# Side-chain replacements in a nanobody against an FkbM family methyltransferase

This site on an FkbM family methyltransferase from Alphaproteobacteria poses a mixed chemical problem. Its helices present alanine, valine and leucine beside lysine and acidic residues, so a binder has to cover nonpolar surface without stranding charges away from water. No experimental measurements are used here: all structures and binding effects are computational predictions.

Target sequence: MADYKPRTLVEKALDRLQHLDNRIGHSAARKLGRRYRKRAADDFAAVLQTIGPGDIVFDLGANVGEVTQLFAATGATVHAFEPDPVTFAHLETNVGALPNVVLHAQAVGAERGTVKLMRSKGFMSDFARYSVASTVIFDTARVDPALTVEVEMVSFRDIVELAKGRIALVKMDIEGAELQILDMLADAPDLLARIDTLFVETHQHLRPADTQHILKLREWAASFAQPDINLHWH

Starting nanobody (VHH): QVQLQESGGGLVQAGGSLRLSCAASGSDVDEYFMTWYRQAPGKQREWVATMTPSGYVIYASSVEGRFTLSRDNAKNTVYLQMNSLKPEDTAVYYCNLFEDGVSYWGQGTQVTVSS

Predicted starting complex, target first:
Amino acid sequence: MADYKPRTLVEKALDRLQHLDNRIGHSAARKLGRRYRKRAADDFAAVLQTIGPGDIVFDLGANVGEVTQLFAATGATVHAFEPDPVTFAHLETNVGALPNVVLHAQAVGAERGTVKLMRSKGFMSDFARYSVASTVIFDTARVDPALTVEVEMVSFRDIVELAKGRIALVKMDIEGAELQILDMLADAPDLLARIDTLFVETHQHLRPADTQHILKLREWAASFAQPDINLHWH
Amino acid sequence: QVQLQESGGGLVQAGGSLRLSCAASGSDVDEYFMTWYRQAPGKQREWVATMTPSGYVIYASSVEGRFTLSRDNAKNTVYLQMNSLKPEDTAVYYCNLFEDGVSYWGQGTQVTVSS
């Protein structure tokens, strides 16, 4: 696992500043996260090299399947989740013929339900640019119906039951739902015991108000010998 | 603005070799995942190989041992060395850079392998 401690004078300064609950602290946390991005990619690649046939991996927020294809190349059974029907059609085109990939047209959250995804304004006209900007919405006061789609959400507990053993790797890149799932996992040792490695994009750059919450979750994640939990994924 | 320019495609006999290049501008090839895809007529786009920022490479089983993905950071370019080419390698090859949730694609370069 890569070392997520500051090494340079700039990184050490950013590390001290990131704990301020203001614009300076939030900017420092984003800048430090960008510097750790290469380490997170290396850690992810190292984990992929340990995975093979017979293993089970989950791709939560698969989008058009770029990471799904990396998982499939290991020979593991891949469960890929993408709730937006337009994006899912692209995912199916890109990876649907791979024999070790199982596709799920559902959002993943802490609880079951029906949720709204808010697409960006360019979603239909420039899909490649804007498909990655969709966000799960829990606050209906900010919903723009022209930009939303209603999708089924399954719980993280439900998807763990798809595996008949240990889950080698979970990648979670589901803007709007990841922090709620992590909060639930902090109180769910039975679910944590099922997972070897978890990578989560926290979308810190899009949610500066969540910076202190994310920093606390990183401290919580660092407290585990097992599972390995990486909250520096981008 | 991120731009990718592929080159090096062409016609080659089976068993031959080609080297594809993807020159990037507007972003650094050693900061993000760099991927080659290919698409044959009438088929789904197929993943070929991916390089991580650190230089780790993962290959599709269909090309492992025959293709080598490398990069030159000074030229901001990735290379796909294709050896022992087969007619089934015939496709348009696309370079991809994935930056901050956005995929950038080149225009593609045609590789044709004759028997």

Numbering is sequential along each chain, with no antibody scheme. The parent is the best design so far.

## F33->I

With F33->I, the binder is predicted to hold the target less firmly. In CDR1, F33 rests against target A41 and W233, while the isoleucine variant has no reliable pose. A smaller, branched side chain probably cannot cover the same surface as the flat ring. F33 stays.

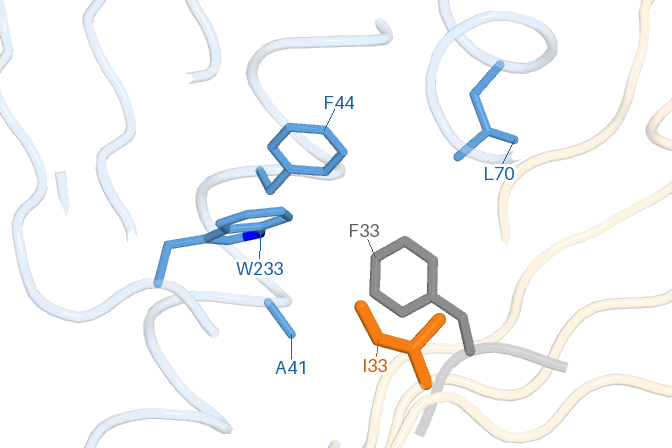
F33->I near target A41, F44, L70 and W233, with the old side chain gray, the new one orange and target residues blue. Dashes in these pictures mark polar contacts in a single prediction; a bond that most other predictions lack is treated as absent in the text.

## T50->W

The T50->W variant is dropped, with weaker predicted binding. T50, in CDR2, only grazes target L70, and with tryptophan the binder cannot be placed with confidence. The indole may be too large for the space.

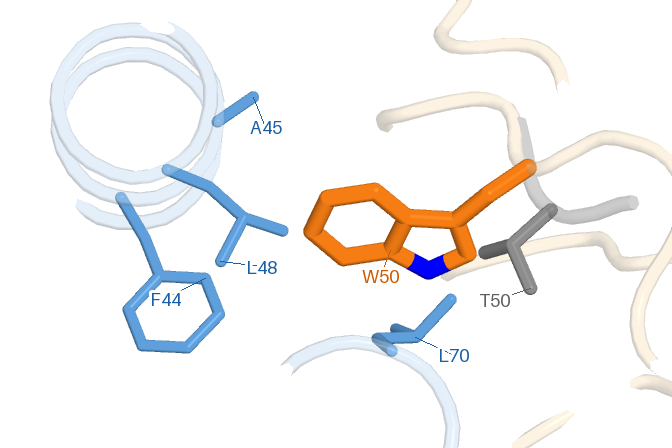
T50->W with target F44, A45, L48 and L70.

## T50->V

Against the parent, T50->V likely loses on computed binding. Valine is about the size of the threonine that brushes target L70, yet the pose is again uncertain. Bulk cannot explain both losses, so the hydroxyl may matter, although no target contact shows why. T50 stays.

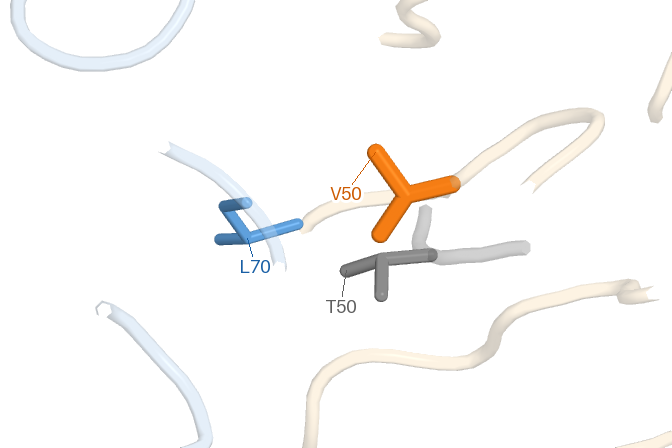
T50->V beside target L70.

## P53->Y

With P53->Y, the modelled hold on the target is looser. P53, in CDR2, lies against target K38 and A41, and tyrosine leaves no dependable pose. Proline restricts the backbone and may set the turn that meets this helix.

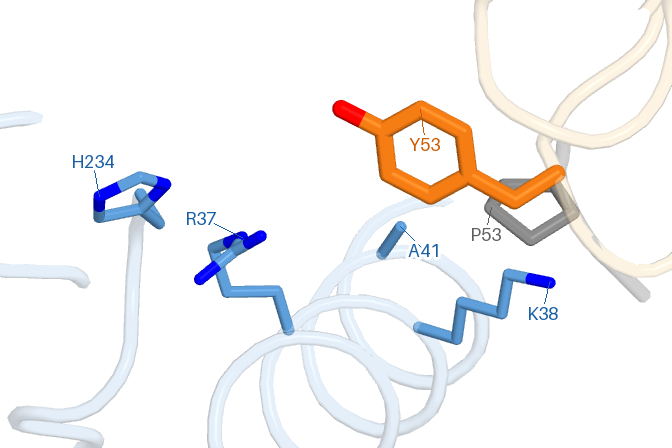
P53->Y with target R37, K38, A41 and H234.

## P53->V

The P53->V variant is predicted to bind worse and is dropped. Valine offers a compact nonpolar surface to target K38 and A41, but no clear binding arrangement emerges. Losses with both small and large side chains suggest that proline's backbone geometry matters.

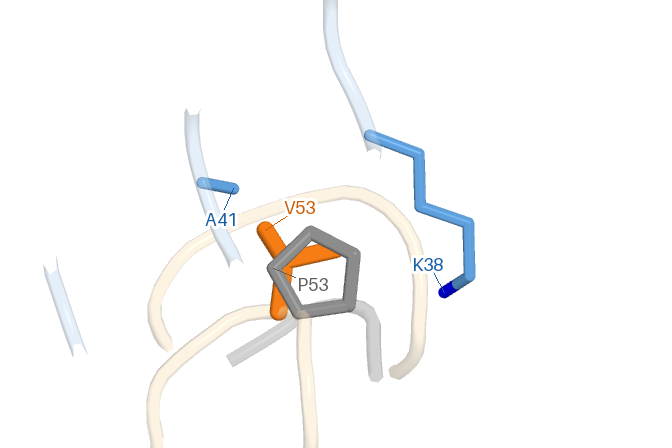
P53->V beside target K38 and A41.

## S54->Y

Against the parent, S54->Y is expected to lose on binding. S54, in CDR2, hydrogen-bonds to target D42, whereas the variant's placement is unresolved. Tyrosine also has a hydroxyl, but carries it much farther out, on a ring that may crowd the turn. The starting design remains the parent.

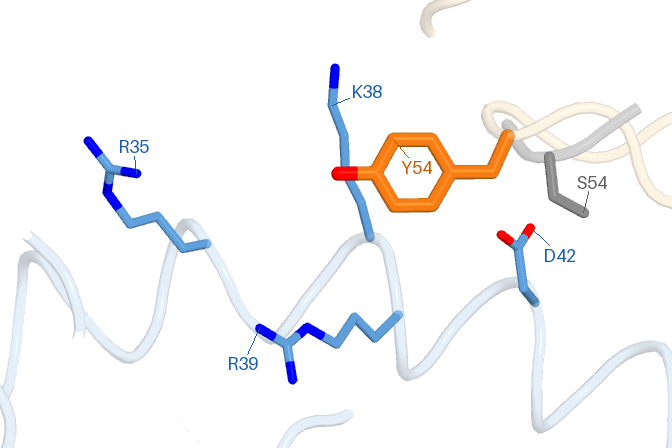
S54->Y with target R35, K38, R39 and D42.

## S54->G, I58->L and E99->D

With S54->G, I58->L and E99->D, the binder is predicted to hold the target far more firmly, and this variant becomes the parent. The pose shifts. In CDR2, G54 gives up the hydrogen bond to target D42, and L58 meets target A45 where isoleucine met L48. In CDR3, D99 just reaches target H234, whereas glutamate had no steady partner.

Binder D100 also moves close to target D173 and E201, a normally repulsive arrangement. Glycine's flexibility and leucine's different branching may seat CDR2 well enough to outweigh this, but no single replacement can take the credit.

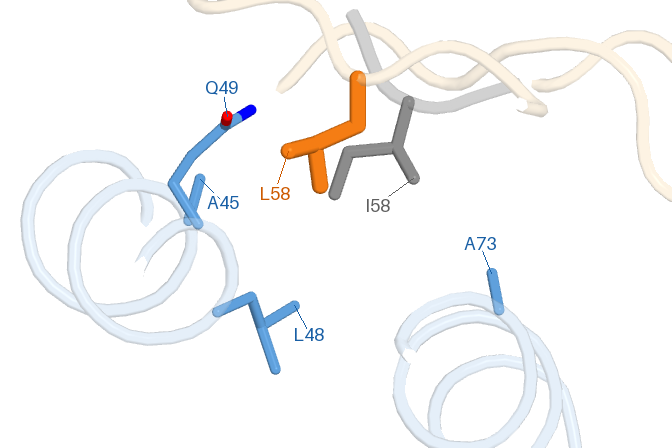
I58->L with target A45, L48, Q49 and A73.

## D30->S

The D30->S variant is dropped, as its predicted binding is far worse. D30, in CDR1, forms a salt bridge with target K38, which neutral serine hardly contacts. The size of the loss suggests that this charge pair is an important anchor.

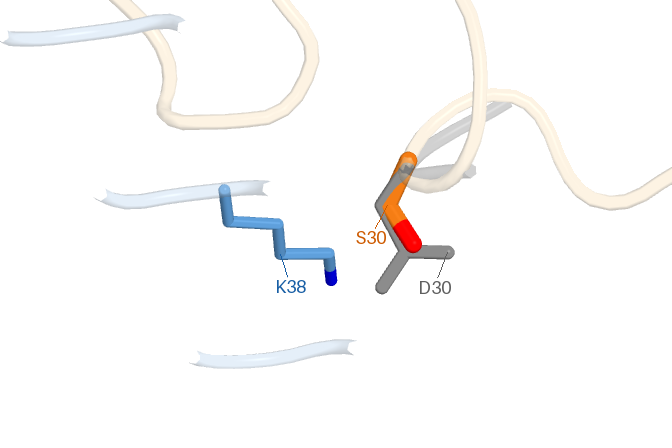
D30->S beside target K38.

## F33->L

Against the parent, F33->L likely loses heavily on computed binding. The ring's packing against target A41 and W233 gives way to an uncertain pose. Leucine, like isoleucine, is hydrophobic, so the missing property is probably aromatic shape. F33 stays.

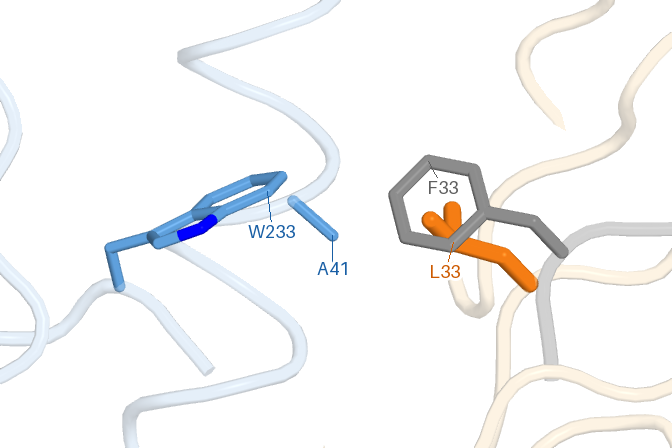
F33->L with target A41 and W233.

## F98->K

With F98->K, the binder is modelled as holding the target far less firmly. F98, in CDR3, covers target E66 and V67. Lysine still lies along E66 and forms a salt bridge with it, but leaves V67.

Elsewhere, binder E31 loses its salt bridge to target K38, and binder R45 its hydrogen bond to target N94. These losses apparently outweigh both the new charge pair and the separation of binder D100 from target D173. The parent is unchanged.

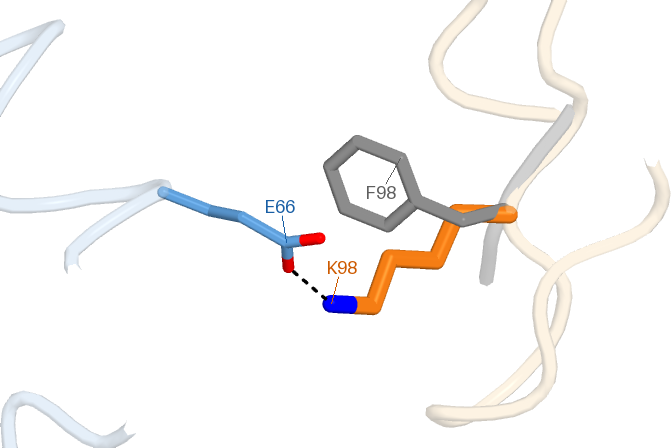
F98->K beside target E66, with the old binder laid onto the new pose.

## F98->W

The F98->W variant is a keeper, predicted to bind better. Tryptophan retains target E66 and V67 and extends to L70, while binder Y56 gains packing against target D42. Taken with the lysine result, this suggests that a broad ring suits this helix better than a complementary charge does.

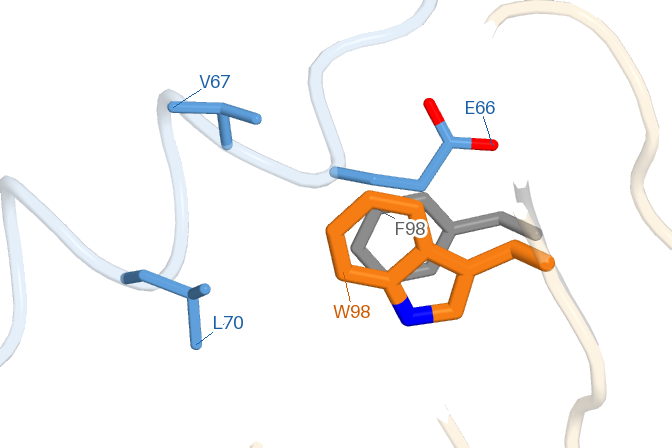
F98->W with target E66, V67 and L70.

## F33->L, V102->L and S103->N

Against the parent, the combination of F33->L, V102->L and S103->N is expected to lose by a wide margin. In the parent, F33 contacts target A41 and W233, while V102 and S103 in CDR3 only skim target E66 and A128. The variant has no trustworthy pose and is set aside. F33->L already caused a large loss alone, so the CDR3 replacements cannot be judged separately.

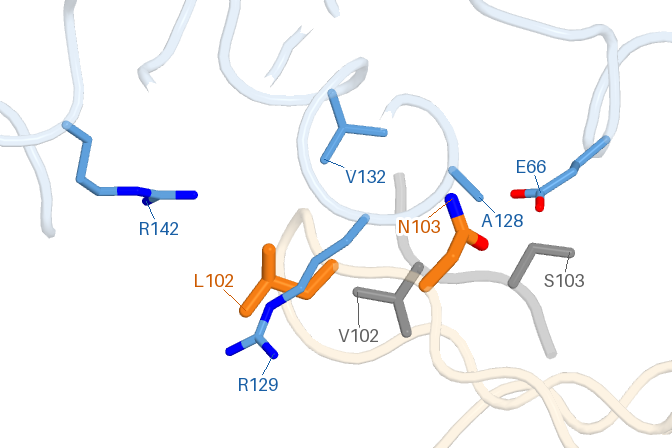
V102->L and S103->N with target E66, A128, R129, V132 and R142.

## F33->W

With F33->W, the predicted hold on the target is firmer, and the replacement is carried forward. W33 keeps target A41 and W233 and adds L70, although binder framework residue Y37 loses its contact with target Q69. The indole seems to preserve the aromatic face that isoleucine and leucine lack while spanning two target helices.

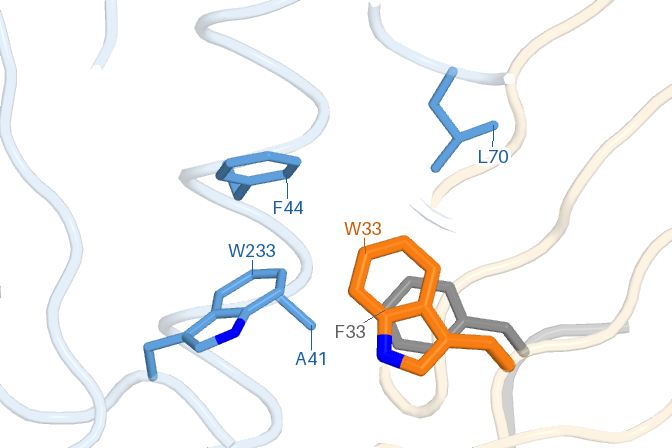
F33->W with target A41, F44, L70 and W233.

## T52->F, L58->T and G101->W

The variant with T52->F, L58->T and G101->W is dropped, with far worse computed binding. In CDR2, T52 sits against target A41 and hydrogen-bonds to D42; phenylalanine instead meets target F44, A45 and L48. T58 trades leucine's packing against target A45 and Q49 for glancing contact with L70 and A73. In CDR3, G101 only brushes target R129 and V132, whereas W101 lies against target E175, H203, H205 and L206 and hydrogen-bonds to H205.

The pose shifts. Binder W33 exchanges target A41 for V67, binder Q44 reaches target T93, and the binder's G54 backbone hydrogen-bonds to target D42. Binder D30 loses its backbone hydrogen bond to target K38, and binder T50 leaves target L70. The new contacts seem not to repay the disturbed ones, though the blame cannot be divided.

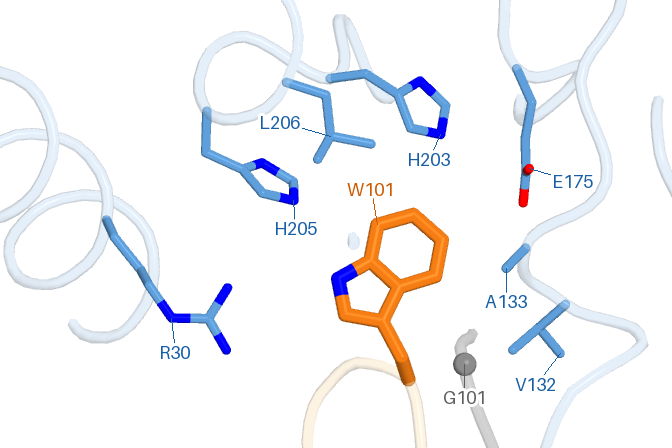
G101->W with nearby target residues, including E175, H203, H205 and L206.

## T52->L

Against the parent, T52->L likely loses badly on predicted binding. Threonine offers target A41 a small packing surface and target D42 a hydrogen bond; with leucine, the pose is unreliable. Leucine and phenylalanine both add bulk and remove the hydroxyl, and either change could be the cost. T52 stays.

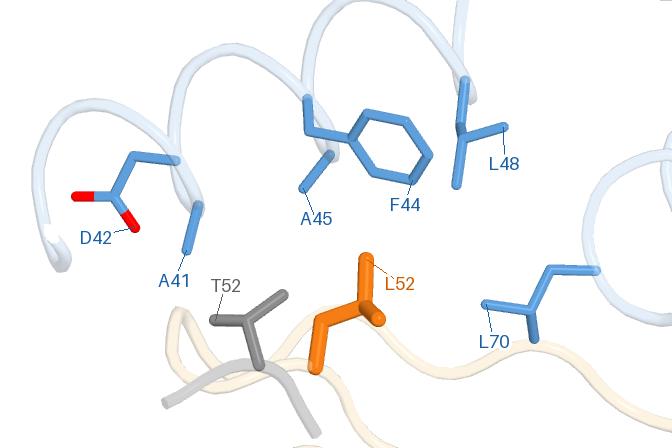
T52->L with target A41, D42, F44, A45, L48 and L70.

## Y56->K, W98->F and V102->S

With Y56->K, W98->F and V102->S, the binder is predicted to hold the target about as firmly. Y56, in CDR2, lies along target D42, A45, A46 and Q49. Lysine keeps the first three contacts and makes a backbone hydrogen bond to D42 and a hydrogen bond to Q49.

F98 covers target E66 and V67, as does W98, which no longer packs against target L70 in this parent. S102, like valine, only grazes target A128, R129 and V132, while binder S103 gains a hydrogen bond to target E66. New polar contacts may offset lost aromatic surface, or each replacement may matter little. The parent is retained.

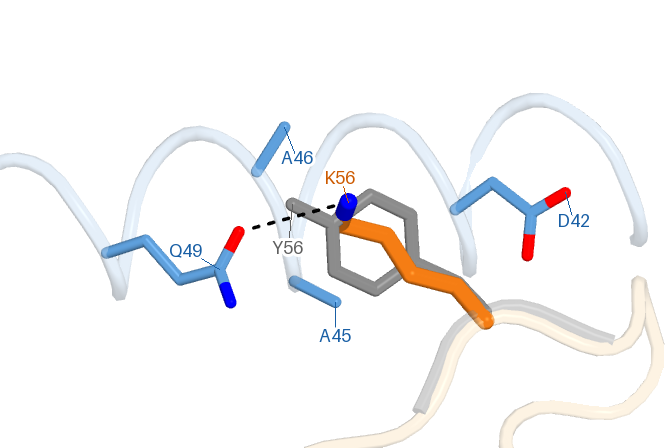
Y56->K with target D42, A45, A46 and Q49.

## The resulting design

The best design carries F33->W, S54->G, I58->L, F98->W and E99->D. Its predicted binding is far better than that of the start, and its interface is modelled with confidence.

Final sequence: QVQLQESGGGLVQAGGSLRLSCAASGSDVDEYWMTWYRQAPGKQREWVATMTPGGYVLYASSVEGRFTLSRDNAKNTVYLQMNSLKPEDTAVYYCNLWDDGVSYWGQGTQVTVSS

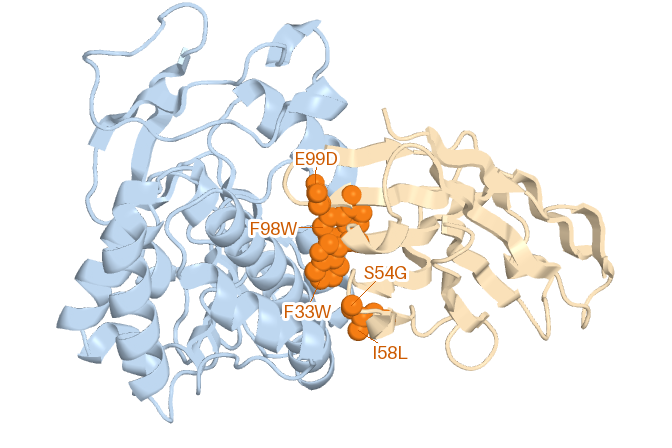
The whole final complex, with the target pale blue, the binder pale orange and side chains that differ from the start as orange spheres.

## What this target wants from a binder

The predictions favor aromatic side chains at binder positions 33 and 98. W33 spans target A41, L70 and W233, while W98 covers target E66 and V67. Tryptophan improves on phenylalanine as a single replacement at each, although F98 ties in one combination. Binder framework W47 adds packing against target Q69, L70 and A73.

Around these rings, the models favor acidic D30 and E31 opposite target K38, threonine at 50 beside target L70, a small hydrogen-bonding side chain at 52 for target D42, and proline at 53. Binder Y56 and L58 cover the helix around target A45 and Q49, with K56 tolerated in combination. Binder G54, L58 and D99 are supported only as a set.

The predictions argue against aliphatic residues at 33, removing the charge at 30, lysine at 98, and the larger or hydroxyl-free replacements tried at 50 and 52. They also disfavor tyrosine or valine at 53 and tyrosine at 54. New contacts appear most useful when they extend the packing that a side chain already makes.